The starting design is an antibody Fv that rests mainly through its heavy-chain loops on a largely helical surface of its target, a gammaproteobacterial formate dehydrogenase sequence that may represent just one domain.

Target sequence: MKVSESSVEHLVKMANQIVANVPAITPEARIENAAAHMKRFWTPVMTAKLKEHASHGAGELSPEAVRAVGLV

Starting design: VH: QVQLQESGPGLVKPSETLSVTCTVSGGSVSSIFSMWGWIRQPPGKGLEWIGSIYGGEFADYNPSLKSRVTISVDTSKNQFSLKLSSVTAADTAVYYCARYADYNDDYDLDSSGPPILHWGQGTLVTVSS VL: DIQMTQSPSTLSASVGDSVTITCRASQSISDDLAWYQQKPGKAPKLLIYKASTLQSGVPSRFSGSGSGTEFTLTISSLQPDDFATYYCQQYDSRPFTFGQGTKLEIK

Binder residues carry the prefix H: for the heavy chain or L: for the light chain, and target residues carry none. Numbering is sequential along each chain. Every structure here is computed rather than measured, as is every verdict on whether a mutation helps, harms or leaves binding alone.

In CDR-H1, H:Ile32, H:Phe33 and H:Met35 lie against target Met14, Gln17, Ile18, Asn21 and Phe41. In CDR-H2, H:Tyr54 and H:Phe58 cover a hydrophobic patch of Leu11, Met14, Phe41, Trp42 and Met46, while H:Glu57 hydrogen-bonds to Ser7 and His10. CDR-H3 reaches Pro23 and Phe41.

The first design combines H:Ile32 to Phe with L:Arg94 to Met. The isoleucine rests on Met14 and Gln17, and the arginine grazes Arg40 and Phe41. The result is less likely to bind, by the model, so the starting design remains the current lead. The complex cannot be placed reliably, which leaves no new contacts to interpret and no way to say which mutation is responsible.

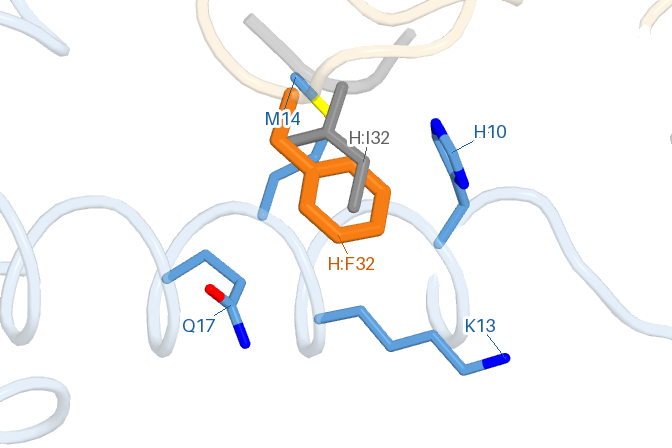
H:Ile32 to Phe, with the old side chain in gray, the new one in orange, and target His10, Lys13, Met14 and Gln17 in blue. These views use one predicted model apiece and draw its polar contacts as dashes; only those that persist from model to model count as bonds in the text.

The next design makes H:Tyr54 to Leu and H:Phe58 to Ser. The tyrosine contacts Met14, Phe41, Trp42 and Met46 and hydrogen-bonds to His37; the phenylalanine covers Ser7, Leu11, Met14 and Met46. The predicted effect is about neutral, and neither mutation is kept. The leucine retains only Phe41, the serine hydrogen-bonds to Ser6, and the binder shifts, moving H:Ile32 from Met14 to Ile18. This repositioning may compensate for the missing rings.

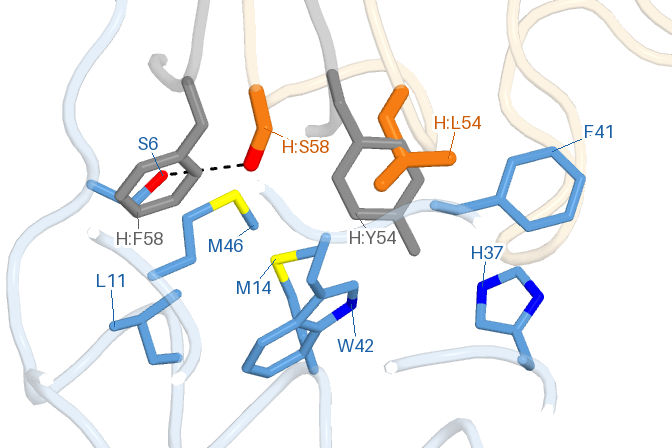
H:Tyr54 to Leu and H:Phe58 to Ser, beside target Ser6, Leu11, Met14, His37, Phe41, Trp42 and Met46.

H:Pro114 to Arg is tried with L:Tyr91 to His. The proline sits on Phe41, while the tyrosine has no stable contact with the target. The modelled interface holds level, and the current lead stays. The histidine is also out of contact, the arginine lies against Arg40, and H:Asp60 leaves Thr43. Repulsion between the two positive side chains may cancel whatever their packing offers.

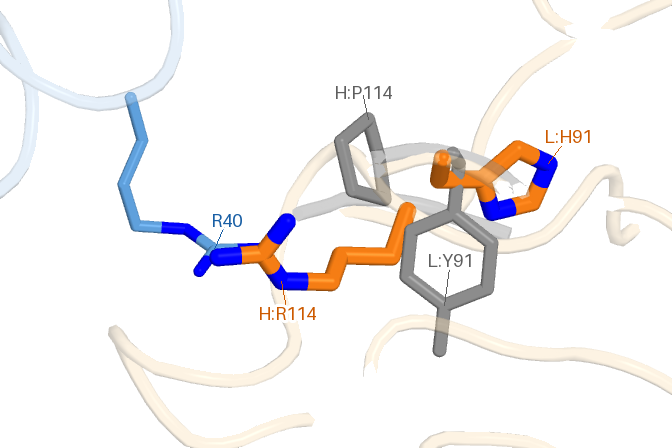
H:Pro114 to Arg and L:Tyr91 to His with target Arg40, the old binder overlaid on the new pose.

H:Phe58 to Tyr adds a hydroxyl to the ring that covers Ser7, Leu11, Met14 and Met46. By the model, this design is about as likely to bind, and it is set aside. The tyrosine keeps the hydrophobic partners but loses Ser7, to which H:Glu57 also stops bonding. Those contacts with Ser7 appear to matter little.

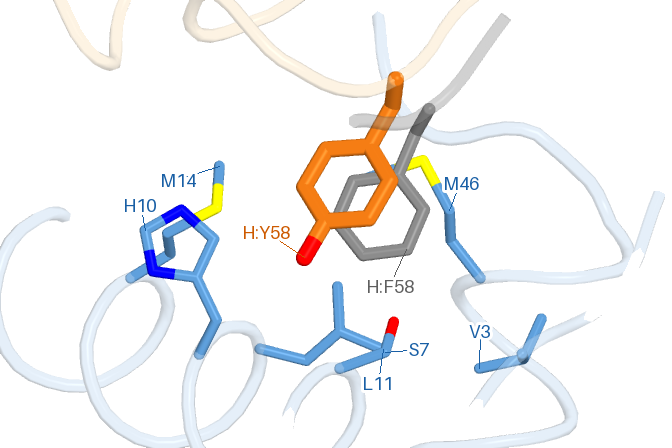
H:Phe58 to Tyr among target Val3, Ser7, His10, Leu11, Met14 and Met46.

Another design pairs H:Ser34 to Thr with H:Asp110 to Asn, at positions where neither original residue steadily touches the target. The modelled interface improves, and this becomes the current lead. The asparagine hydrogen-bonds to Asn33 and rests on Ala36, while the threonine stays out of contact. Elsewhere, H:Tyr54 settles against His37, H:Phe58 reaches His10, and H:Ile32 trades Met14 for Ile18. A neutral amide may suit this helix because it sheds water more easily than a carboxylate, although an indirect contribution from the threonine cannot be excluded.

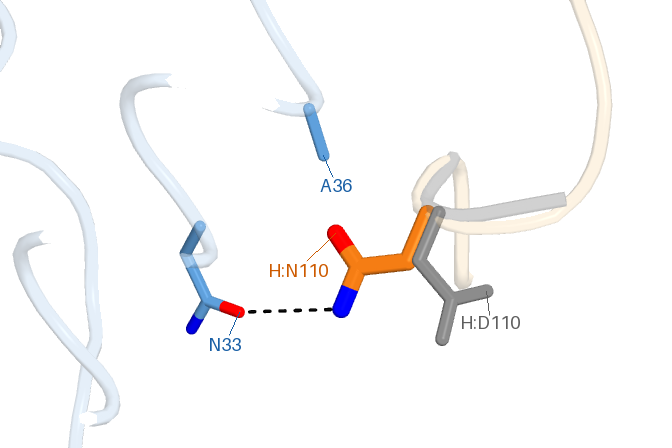
H:Asp110 to Asn near target Asn33 and Ala36, the old binder overlaid on the new pose.

H:Gly55 to Phe places a large side chain where the glycine only brushes His10 and Met14. Predicted binding hardly moves, so the glycine stays. The new ring lies on Met14 and Ile18, but H:Ile32 gives up Ile18, H:Met35 loses Phe41, and H:Tyr54 loses a hydrogen bond to Trp42. The ring seems to redistribute contacts with little net gain.

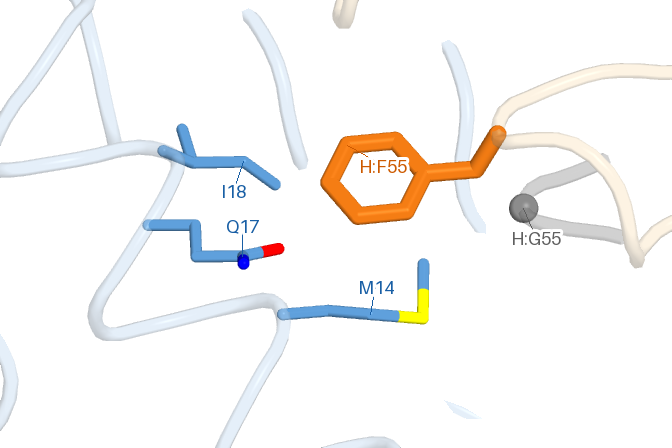
H:Gly55 to Phe beside target Met14, Gln17 and Ile18.

H:Tyr103 to Ile comes together with L:Asp32 to Tyr. In the current lead, H:Tyr103 contacts Val22, Pro23 and His37 and bonds to the backbone of Asn33, while the aspartate forms a salt bridge with Arg40. The predicted effect is roughly nil, and the pair is dropped. The isoleucine keeps Val22 and Pro23, the new tyrosine finds no steady partner, and H:Asn110 loses its bond to Asn33. The lost polar links may be worth little because water can replace them.

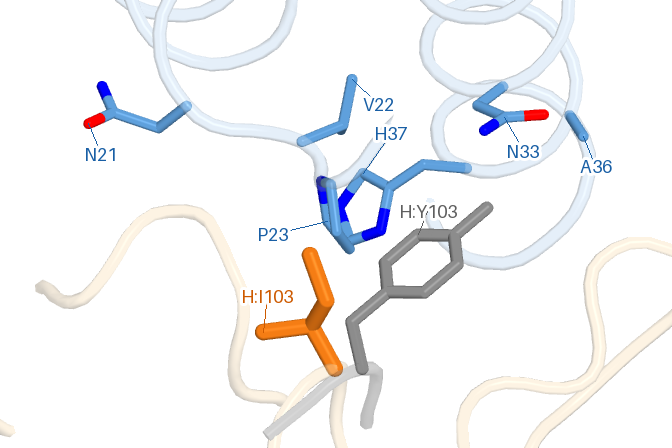
H:Tyr103 to Ile with target Asn21, Val22, Pro23, Asn33, Ala36 and His37.

H:Asp102 to Ser alters a CDR-H3 residue that only skims Phe41. This design is more likely to bind, by the model, and takes over as the current lead. The serine touches Phe41 just as lightly, but H:Ile32 regains Met14 and H:Tyr107 meets Arg40, while some other contacts lapse, including that of H:Leu109 with Phe41. Since the mutation stands alone, the gain belongs to it. A plausible reason is that a small neutral group costs less than a charge beside a hydrophobic ring.

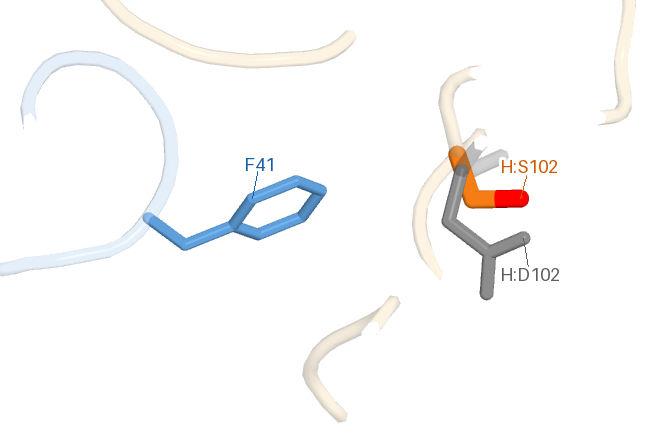
H:Asp102 to Ser next to target Phe41.

The following design joins H:Met35 to Gln with H:Ser111 to Gly. The methionine presses on Phe41, and the serine just reaches Arg40. The modelled interface deteriorates sharply, and both mutations are discarded. The glutamine makes only glancing contact with Phe41, and H:Tyr107 leaves Arg40, which now bonds to the glycine backbone and forms a salt bridge with L:Asp32. Lost nonpolar cover on Phe41 is a likely cause, though the glycine may also loosen its loop.

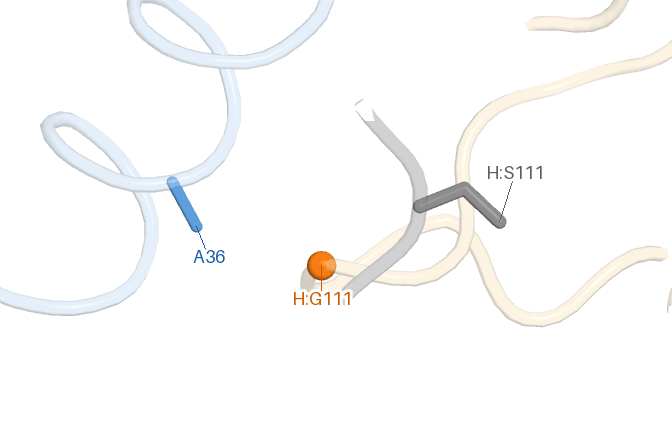
H:Ser111 to Gly with target Ala36, the old binder overlaid on the new pose.

H:Phe33 to Trp is combined with H:Ser112 to Asn. The phenylalanine now lies against Asn21 and His37, and the serine grazes Lys39 and Arg40. The predicted effect is positive, and both mutations enter the current lead. The tryptophan keeps the old partners and adds Ile18 and Val22, whereas the asparagine remains as peripheral as the serine. The contacts suggest that the broader indole covers more hydrophobic surface, but this design alone cannot divide the credit.

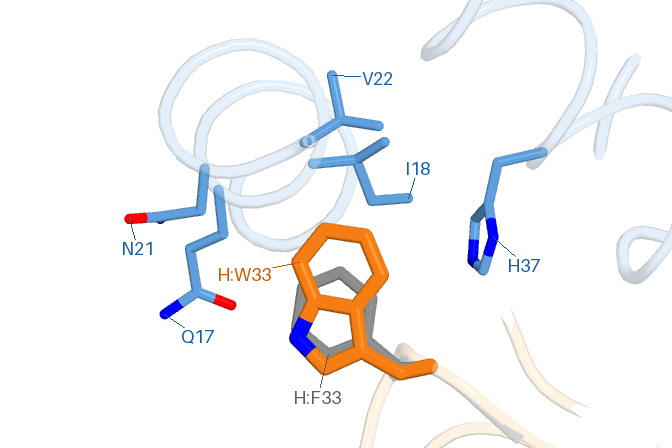
H:Phe33 to Trp among target Gln17, Ile18, Asn21, Val22 and His37.

H:Leu117 to Ser changes a CDR-H3 residue with no lasting target contact. The modelled interface is essentially unchanged, and the leucine is retained. The serine makes no steady contact either, as expected of a position outside the binding surface.

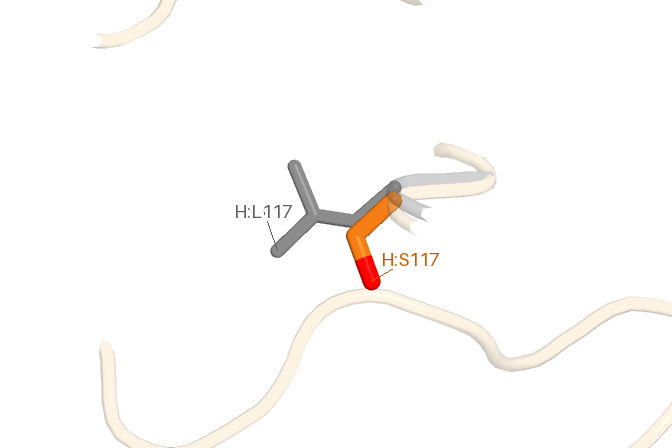
H:Leu117 to Ser, with no target residue near enough to be drawn.

H:Tyr100 to Glu replaces a ring that lightly touches Phe41. By the model, the design is far less likely to bind, and the current lead stands. No dependable pose emerges, so contacts cannot explain the loss. The tyrosine may support the shape of CDR-H3, or a negative charge may be unwelcome near Phe41.

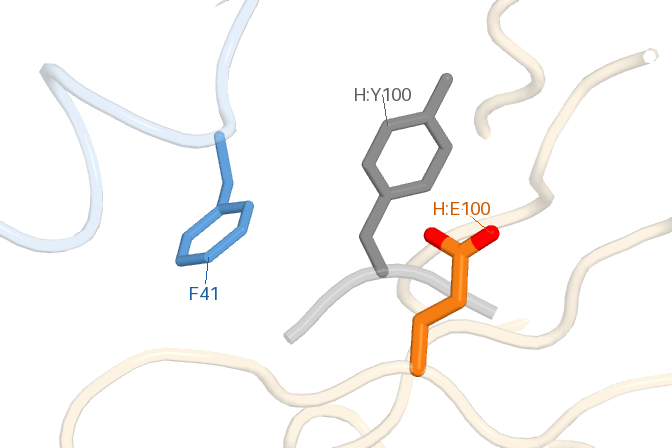
H:Tyr100 to Glu beside target Phe41.

H:Tyr54 to Ile is then paired with H:Tyr100 to Phe. The first tyrosine contacts Met14, Phe41, Trp42 and Met46 and hydrogen-bonds to His37 and Trp42; the second brushes Phe41. The predicted effect is negative, so both tyrosines stay. The isoleucine holds only Phe41 and Met46, the phenylalanine has no steady contact, H:Met35 leaves Phe41, and H:Ile32 loses its backbone bond to His37. The losses around position 54 may be responsible, but leucine there is tolerated in the earlier design with a shifted pose, so the context or the mutation at 100 may matter too.

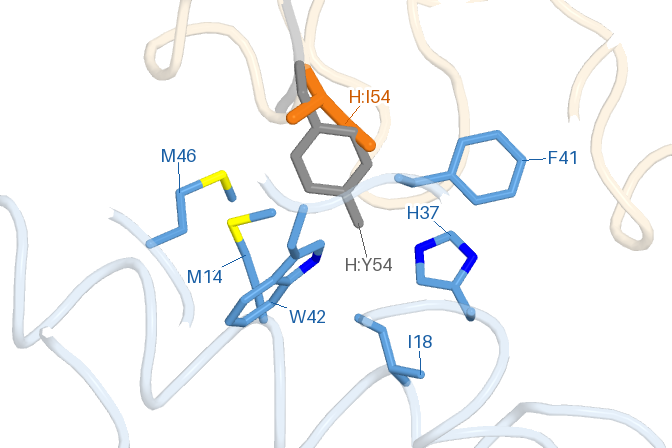
H:Tyr54 to Ile with target Met14, Ile18, His37, Phe41, Trp42 and Met46.

H:Trp33 to Leu puts an aliphatic side chain where the indole spans Ile18, Asn21, Val22 and His37. The modelled interface deteriorates, and the tryptophan is kept. The leucine merely skims His37 and Phe41, and a new hydrogen bond from H:Asn112 to Lys39 does not make up the difference. This single mutation supports the inference that the site favors a broad aromatic surface.

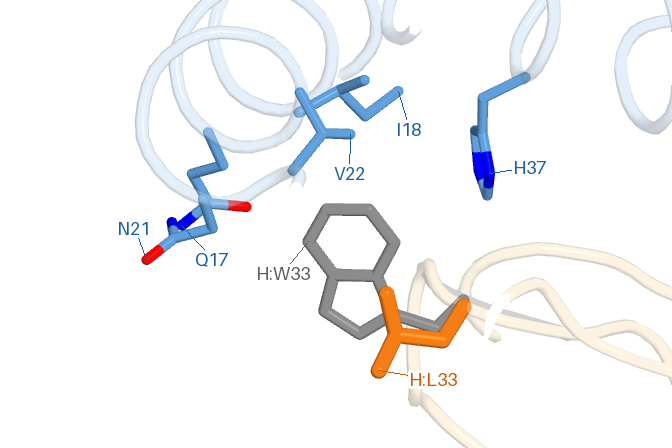
H:Trp33 to Leu among target Gln17, Ile18, Asn21, Val22 and His37.

H:Ser102 to Asp is made along with H:Asp106 to Gly. The serine lightly touches Phe41, and the aspartate at 106 has no stable partner on the target. The predicted effect is strongly negative, and neither mutation is adopted. The restored aspartate presses against Phe41, the glycine remains out of contact, and H:Ile32 loses its backbone bond to His37. This agrees with the earlier preference for serine at 102, though added loop flexibility from the glycine may deepen the loss.

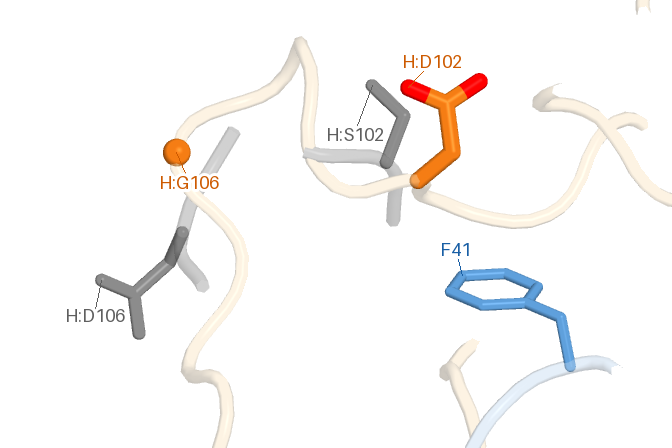
H:Ser102 to Asp and H:Asp106 to Gly, with target Phe41.

The best design overall carries H:Phe33 to Trp, H:Ser34 to Thr, H:Asp102 to Ser, H:Asp110 to Asn and H:Ser112 to Asn. By the model, it is far more likely to bind than the starting design, and its interface is predicted with confidence.

Final design: VH: QVQLQESGPGLVKPSETLSVTCTVSGGSVSSIWTMWGWIRQPPGKGLEWIGSIYGGEFADYNPSLKSRVTISVDTSKNQFSLKLSSVTAADTAVYYCARYASYNDDYDLNSNGPPILHWGQGTLVTVSS VL: DIQMTQSPSTLSASVGDSVTITCRASQSISDDLAWYQQKPGKAPKLLIYKASTLQSGVPSRFSGSGSGTEFTLTISSLQPDDFATYYCQQYDSRPFTFGQGTKLEIK

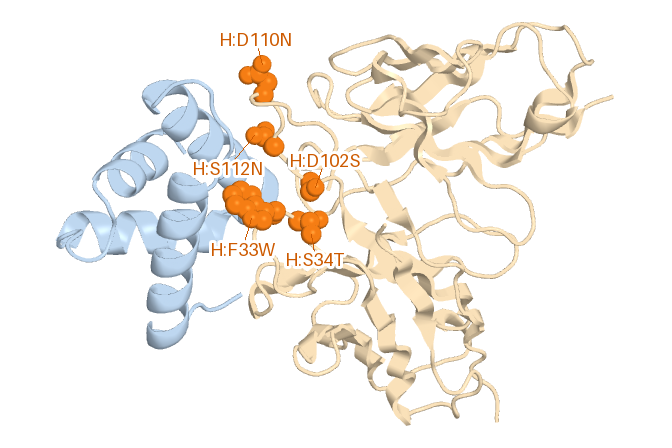
The whole final complex, with the target in pale blue, the binder in pale orange, and side chains that differ from the start as orange spheres.

The predictions favor a binder that covers this target's hydrophobic surface with its heavy-chain loops. They prefer a large aromatic, H:Trp33, across Ile18, Asn21, Val22 and His37, and a small neutral residue, H:Ser102, beside Phe41. Nonpolar H:Ile32 on Met14 and Ile18, H:Met35 on Phe41, and H:Tyr54 with its ring and hydrogen bonds also carry the modelled interface. These are worth keeping, as is neutral H:Asn110, although the evidence for each comes from paired mutations. H:Phe58, H:Tyr103 and H:Pro114 add packing but appear more tolerant of substitution. The changes to avoid are shrinking H:Trp33, replacing H:Tyr100 despite its slight contact, and bringing acidic side chains close to Phe41 or trading its nonpolar cover for polar links to Arg40.